Side-chain swaps in a minibinder against TraR

The target is the conjugal transfer protein TraR from Solimonas fluminis: MPSSFDRMRFLEAERGRMTDQLARLESLRQHREDPVSPDFSEQIQQCQNDPVVEKLEAAARATLAQLDRAIERLSKQQGELCEDCGQAIDVARLKVLPAATRCRNCEEHRPSH

The starting design is an 89-residue minibinder: SKSEELEELLFAILQLIQIARNIKAKATVKLKQPNPNEIKITVKLKLEGIEDEAKEFVEWSIKRVRKAAKKAKVEEDGDVKLTFTIDLS

The two are predicted to dock like this:
Amino acid sequence: MPSSFDRMRFLEAERGRMTDQLARLESLRQHREDPVSPDFSEQIQQCQNDPVVEKLEAAARATLAQLDRAIERLSKQQGELCEDCGQAIDVARLKVLPAATRCRNCEEHRPSH
Amino acid sequence: SKSEELEELLFAILQLIQIARNIKAKATVKLKQPNPNEIKITVKLKLEGIEDEAKEFVEWSIKRVRKAAKKAKVEEDGDVKLTFTIDLS
């Protein structure tokens, strides 16, 4: 069971990694030949389709926003509560998805916009 | 739209990578564009030595990735390998 301290530390580390990934994706989209991290961006150098890199940037920005929101809520002692219904988020879910801010029910019933 | 589907798939893959790091499983992602109308994404997870409870969480995450993409091949040989082919045409 993750503690709030362990969860915060994990989220902050992942925020840093995603920030670096976003910077590398932005550089790649501008067709620079910089080295990239081993988790994701090394393989991107074979992709020369700007719309694909743009979608990777969008996904990274969405991920970063989710991490920022989870960090903010955890710092306000609201990290275990669903932001939609206010009920407790299942501990098993938080172990798998430390950045989760919604319970499973609200996440599954969220309409596409 | 195919643009929104690709973005959703990439978001789900990034979440899978985060889960892998949380449980200390090694994950690698390869993205290739073999031709202008095709994207191929390969995700490989090393689950050797990972506790069964943690593997269940990975399986949940894989289901979410597969839900975001309708064509995937899962190979198991001590590792999990997912290959997605996305048509951009």
């Amino acid at each position: 069971m993750p503690s709030s301290f362990d969860r915060m530390r994990f989220l902050e580390a992942e925020r840093g990694r995603m920030t670096d990934q976003l910077a590398r994706l932005e550089s790649l989209r501008q067709h620079r030949e910089d080295p990239v991290s081993p988790d994701f961006s090394e393989q991107i150098q074979q992709c020369q389709n700007d719309p694909v890199v743009e979608k990777l940037e969008a996904a990274a920005r969405a991920t970063l926003a989710q991490l920022d929101r989870a960090i903010e809520r955890l710092s306000k002692q609201q990290g275990e509560l669903c932001e939609d219904c206010g009920q407790a988020i299942d501990v098993a879910r938080l172990k798998v998805l430390p950045a989760a801010t919604r319970c499973r029910n609200c996440e599954e019933h969220r309409p596409s916009h | 739209s195919k643009s929104e589907e690709l973005e959703e798939l990439l978001f789900a893959i990034l979440q899978l990578i985060q889960i892998a790091r949380n449980i200390k499983a090694k994950a690698t992602v390869k993205l290739k564009q073999p031709n202008p109308n095709e994207i191929k994404i390969t995700v490989k997870l090393k689950l050797e030595g990972i506790e069964d409870e943690a593997k269940e969480f990975v399986e949940w995450s894989i289901k979410r990735v597969r839900k975001a993409a309708k064509k995937a091949k899962v190979e198991e040989d001590g590792d999990v390998k997912l290959t997605f082919t996305i048509d951009l045409s």

The site is largely helical. In the starting model, the binder's first helix lies along target Lys55 to Gln66 and reaches target Phe10, Glu14 and Arg17. Binder strands meet target Phe40, Cys47 and Val52, while the second helix meets target Ala92 and Val96. All structures and binding outcomes here are computational estimates, and none has been measured. Each step makes one swap in the incumbent, the best design so far, and is compared with it.

Step 1, p.Glu7Asp, is expected to reduce affinity sharply. Binder Glu7 forms a salt bridge with target Lys55 and rests against Ala58, whereas the Asp variant cannot be placed reliably. The charge is unchanged, so the shorter reach or weaker helix-forming tendency of Asp may be responsible.

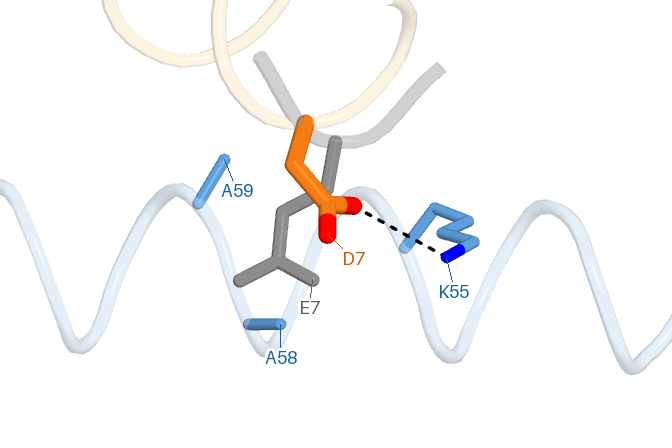
The p.Glu7Asp swap near target Lys55, Ala58 and Ala59, with the old side chain gray, the new one orange and target residues blue. Dashes in these pictures mark polar contacts in a single prediction; the text follows the consensus of the predictions, so the two can differ.

In step 2, p.Arg21Tyr lowers predicted affinity. Arg21, on the first helix, pairs with target Glu14 and lies against target Arg17 despite their like charges. Tyr cannot supply that salt bridge, a plausible cause, although the variant's binding geometry is uncertain.

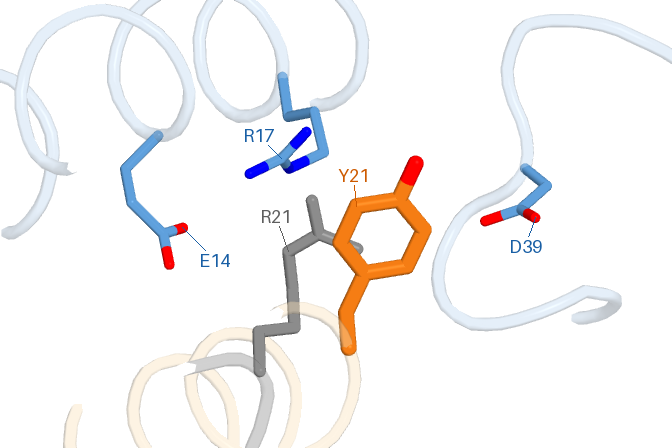
The p.Arg21Tyr swap with target Glu14, Arg17 and Asp39.

Step 3 introduces p.Leu6Val, which is expected to reduce affinity. Leu6, early in the first helix, leans on target Lys55. The variant has no dependable placement, but Val is shorter and less suited to a helix, and either could weaken this contact.

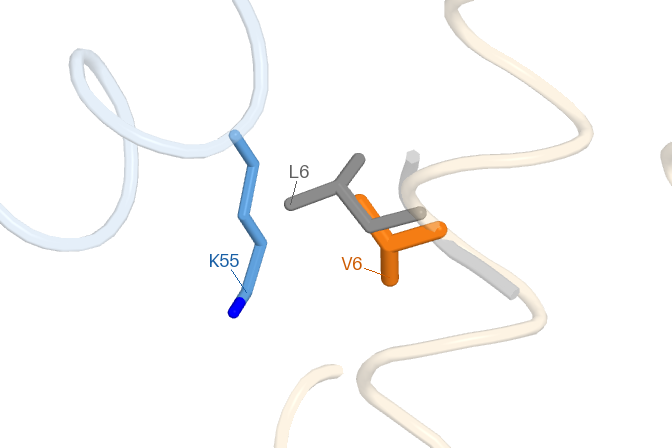
The p.Leu6Val swap beside target Lys55.

With p.Leu10Met in step 4, predicted affinity falls. Binder Leu10 sits on the first helix against target Lys55 and Leu56. Met is also nonpolar, yet yields no trustworthy model of the complex, suggesting that hydrophobicity alone is insufficient here.

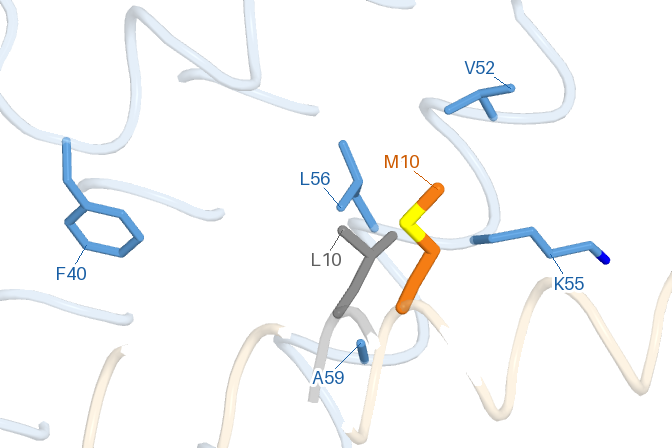
The p.Leu10Met swap among target Phe40, Val52, Lys55, Leu56 and Ala59.

Step 5, p.Leu10Phe, is expected to enhance affinity greatly. The ring keeps the contacts with target Lys55 and Leu56 and adds Val52. A broad, rigid side chain probably fills this surface better than Leu or flexible Met. Elsewhere, binder Leu31 gains target Ile44 and loses Leu56, while binder Ser3 and Glu7 give up their polar bonds to target Lys55 but remain against it. This variant becomes the incumbent.

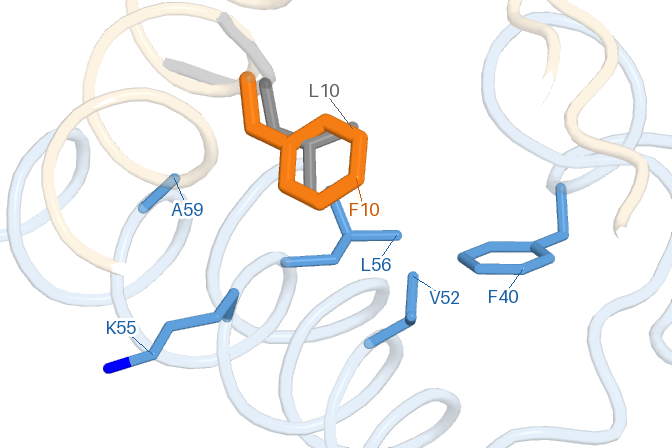
The p.Leu10Phe swap among target Phe40, Val52, Lys55, Leu56 and Ala59.

In step 6, p.Trp60Arg is expected to reduce affinity substantially. Trp60, on the second helix, rests on target Leu97, while Arg finds no lasting partner. The binder shifts, and its Gln15 loses a hydrogen bond to target Gln66. The large ring may help seat the binder in a way that a charged chain cannot.

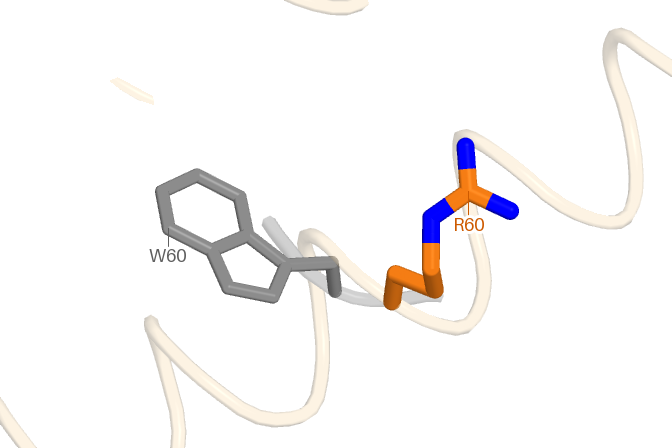
The p.Trp60Arg swap, with the old binder overlaid on the new pose and no target residue near enough to draw.

Step 7, p.Ile39Val, leaves predicted affinity about level. Both residues touch target Val52 from the second strand, so the extra carbon of Ile appears dispensable. Binder Trp60 picks up contacts with target Glu107 and Glu108 without evident benefit. The incumbent keeps Ile39.

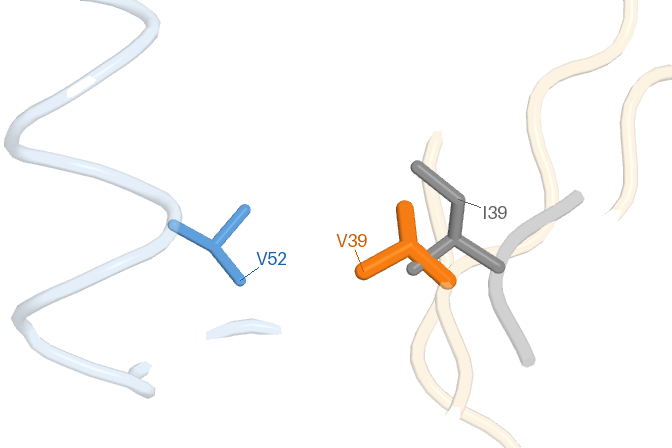
The p.Ile39Val swap beside target Val52.

For p.Ile17Val in step 8, little change in affinity is expected. Ile17, on the first helix, has no consistent target contact in the incumbent, and Val only grazes target Phe40, so the swap is not retained. The bond from binder Gln15 to target Gln66 disappears here too, suggesting that its loss alone costs little.

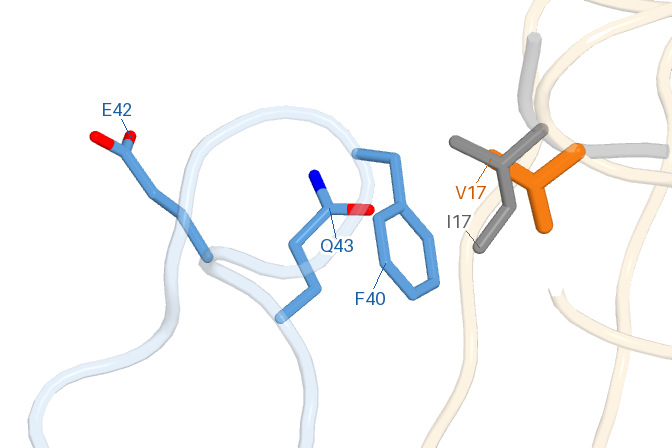
The p.Ile17Val swap near target Phe40, Glu42 and Gln43.

Step 9, p.Glu7Lys, is roughly neutral for predicted affinity. In the incumbent, Glu7 lies against target Lys55, Ala58 and Ala59, and Lys preserves the contacts with both alanines. Tolerance of a charge reversal suggests that the hydrocarbon stem matters more than the tip. Glu7 stays.

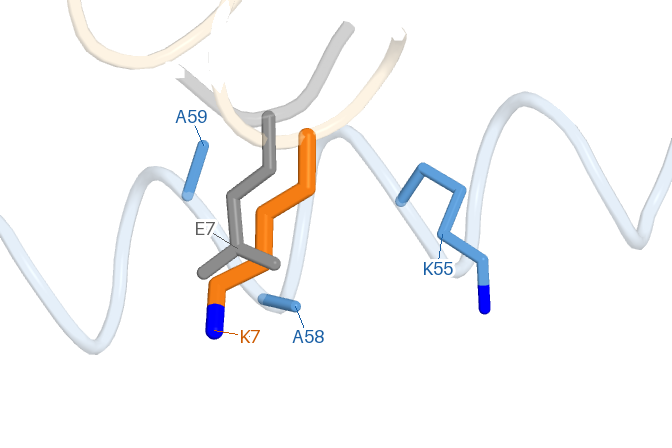
The p.Glu7Lys swap with target Lys55, Ala58 and Ala59.

In step 10, p.Phe57Leu is expected to leave affinity essentially unchanged. Either side chain reaches target Val96 from the second helix, so this nonpolar contact does not seem to need a ring. The incumbent retains Phe57.

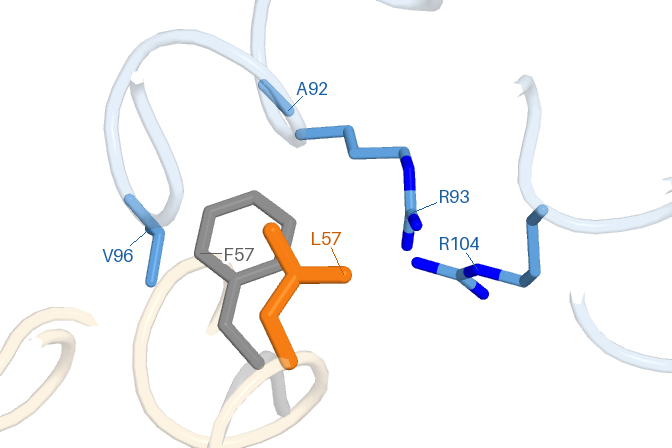
The p.Phe57Leu swap near target Ala92, Arg93, Val96 and Arg104, with the old binder overlaid on the new pose.

Step 11 applies p.Glu7Asp to the present incumbent, and predicted affinity drops steeply. Asp forms a salt bridge with target Lys55 but gives up Ala58 and Ala59. Further along the helix, binder Phe11 loses target Thr63 and binder Leu14 loses target Ala60. Together with steps 1 and 9, this suggests that a long, helix-friendly side chain is worth more here than an ion pair.

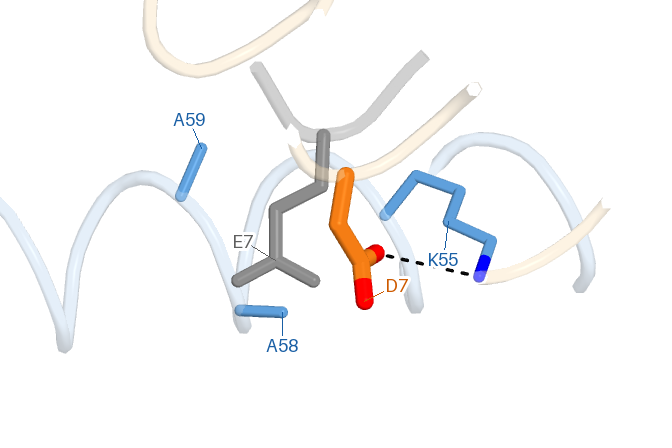
The p.Glu7Asp swap with target Lys55, Ala58 and Ala59.

Step 12, p.Phe10Glu, is expected to reduce affinity severely. The ring that covers target Val52, Lys55 and Leu56 is gone, and no convincing arrangement of the complex emerges. Although Lys55 offers an opposite charge, stripping water from a carboxylate beside Val and Leu is probably too costly.

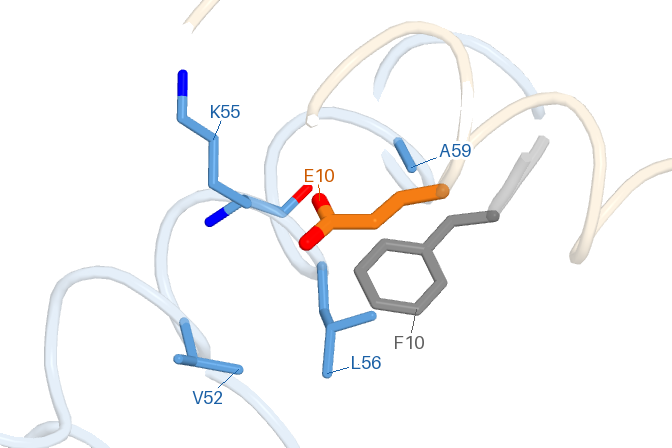
The p.Phe10Glu swap among target Val52, Lys55, Leu56 and Ala59.

A large fall in predicted affinity follows p.Leu31Ala in step 13. Leu31 extends from the first strand to target Ile44, whereas Ala merely brushes target Gln46 and Cys47. Binder Val29 takes up contact with Ile44, but apparently cannot make up for the missing nonpolar bulk.

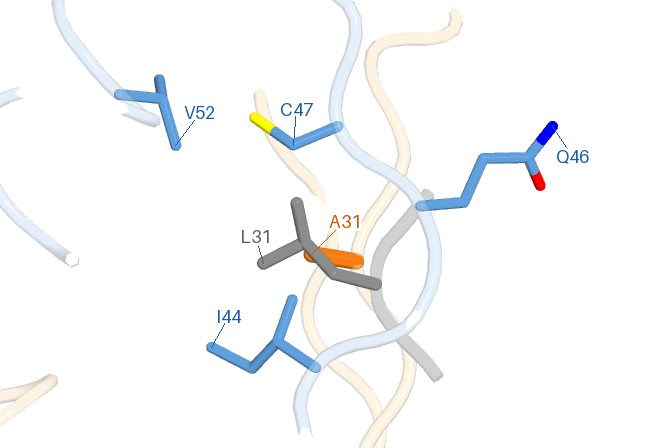
The p.Leu31Ala swap with target Ile44, Gln46, Cys47 and Val52.

In step 14, p.Val29Gln is expected to reduce affinity markedly. Val29, on the same strand, only skims target Gln43, and the Gln variant's placement is unresolved. So light a contact does not explain the loss. Val favors strands and may be supporting the binder's own fold.

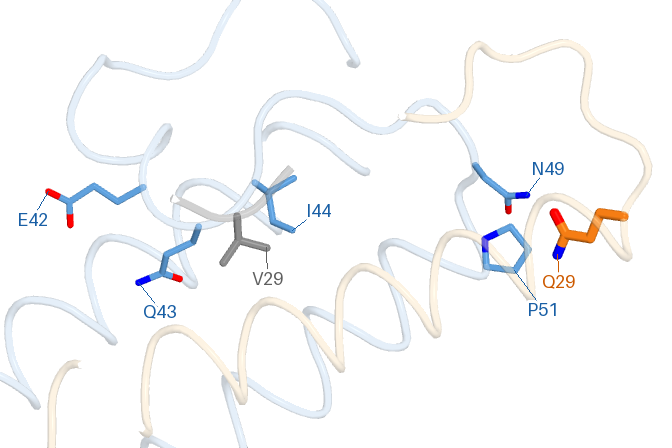
The p.Val29Gln swap near target Glu42, Gln43 and Ile44, with the variant overlaid on the earlier design's pose.

Step 15, p.Leu14Val, lowers predicted affinity considerably. From the middle of the first helix, Leu14 reaches target Met18, Ala59 and Ala60. Val meets target Phe40 and Thr63 instead. Small alanines leave room for a projecting side chain, and Val is probably too short to fill it.

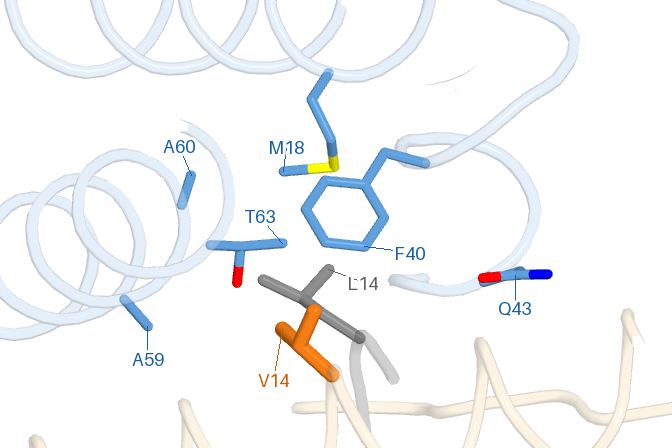
The p.Leu14Val swap among target Met18, Phe40, Ala59, Ala60 and Thr63.

With p.Arg21Thr in step 16, a major reduction in affinity is expected. The salt bridge to target Glu14 and the contact with target Arg17 both vanish, and Thr makes no persistent contact in their place. Since Tyr also fares poorly, the position seems to need a long, positively charged side chain.

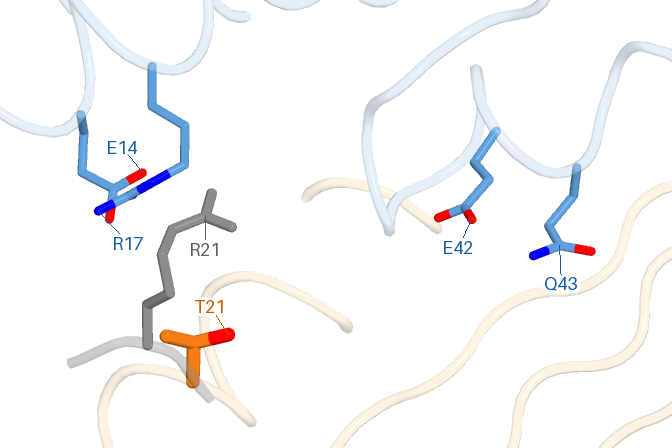
The p.Arg21Thr swap near target Glu14, Arg17, Glu42 and Gln43.

Step 17, p.Phe11Gln, is expected to reduce affinity. Phe11, on the first helix, covers target Ala62 and Thr63, while Gln meets Ala59 and Ala62. A slimmer, polar side chain presumably buries this patch less effectively than the ring.

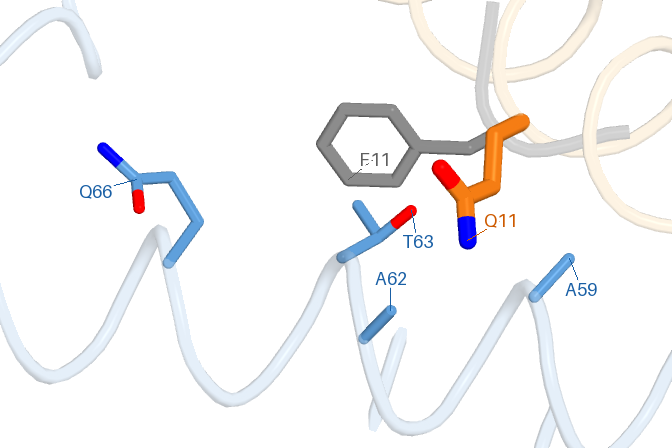
The p.Phe11Gln swap with target Ala59, Ala62, Thr63 and Gln66.

In step 18, p.Glu53Leu brings a steep decline in predicted affinity. Glu53, on the second helix, has no regular target partner, and Leu scarcely reaches target Ala92. Binder Leu31 and Gln33 even gain hydrogen bonds to the target backbone. These contacts leave the decline unexplained.

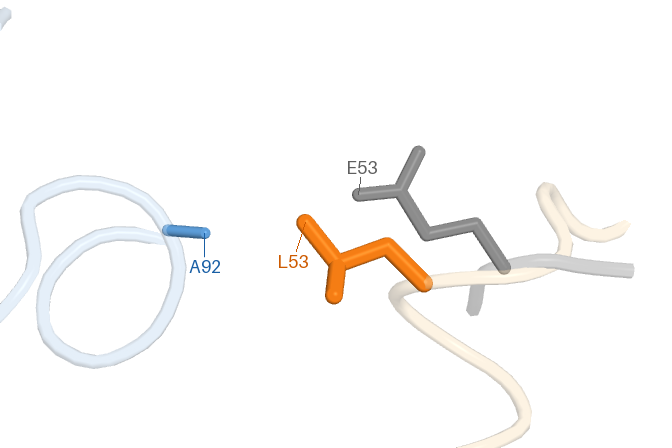
The p.Glu53Leu swap near target Ala92, with the old binder overlaid on the new pose.

Step 19, p.Gln18Met, is expected to enhance affinity. Gln18, on the first helix, makes only glancing contact with target Phe10, Glu14, Thr63, Leu67 and Ala99. Met settles against target Phe10, Glu14 and Leu67. It is similar in length but lacks the polar amide, which likely suits this mostly nonpolar pocket. This variant becomes the incumbent.

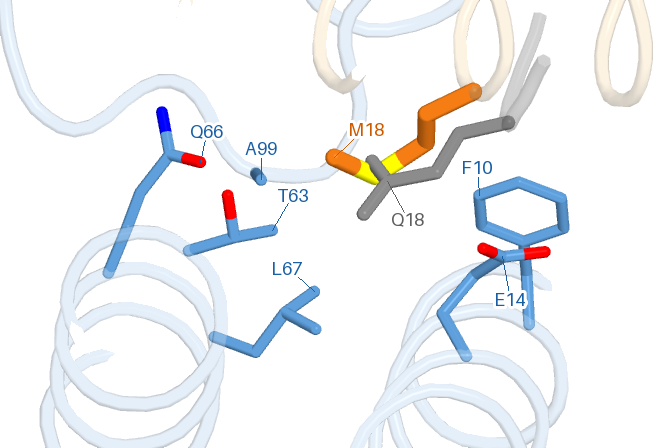
The p.Gln18Met swap among target Phe10, Glu14, Thr63, Gln66, Leu67 and Ala99.

The best design overall carries p.Leu10Phe and p.Gln18Met. Its interface is modelled with confidence, and its predicted affinity is far above that of the starting design. Its sequence is: SKSEELEELFFAILQLIMIARNIKAKATVKLKQPNPNEIKITVKLKLEGIEDEAKEFVEWSIKRVRKAAKKAKVEEDGDVKLTFTIDLS

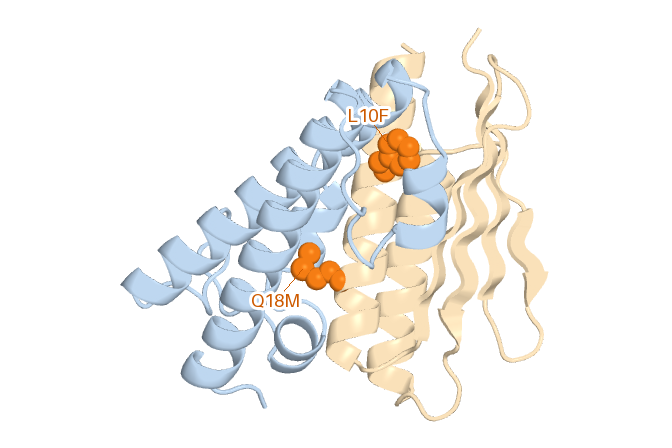
The final complex, with the target pale blue, the binder pale orange and the side chains that differ from the start as orange spheres.

Against this target, the predictions favor a binder helix with a well-fitted nonpolar face. That means Phe at position 10 over target Val52, Lys55 and Leu56, Phe at 11 over target Ala62 and Thr63, Leu at 14 against target Ala59 and Ala60, and Met at 18 beside target Phe10 and Leu67. Leu at 6 and a long side chain at 7, either Glu or Lys, support one end, and Arg at 21 pairs with target Glu14 at the other. Beyond this helix, the models favor Leu31 against target Ile44 and the retention of binder Val29, Glu53 and Trp60, while positions 17, 39 and 57 tolerate slightly smaller nonpolar residues.

The predictions argue against shortening binder residues 6, 7, 14 or 31, placing a charge at 10 or 60, making 11 or 29 polar, or giving up the positive charge at 21. Added hydrophobicity appears to help where it fills a nonpolar part of the target, and a new hydrogen bond or salt bridge is unlikely to repay lost packing.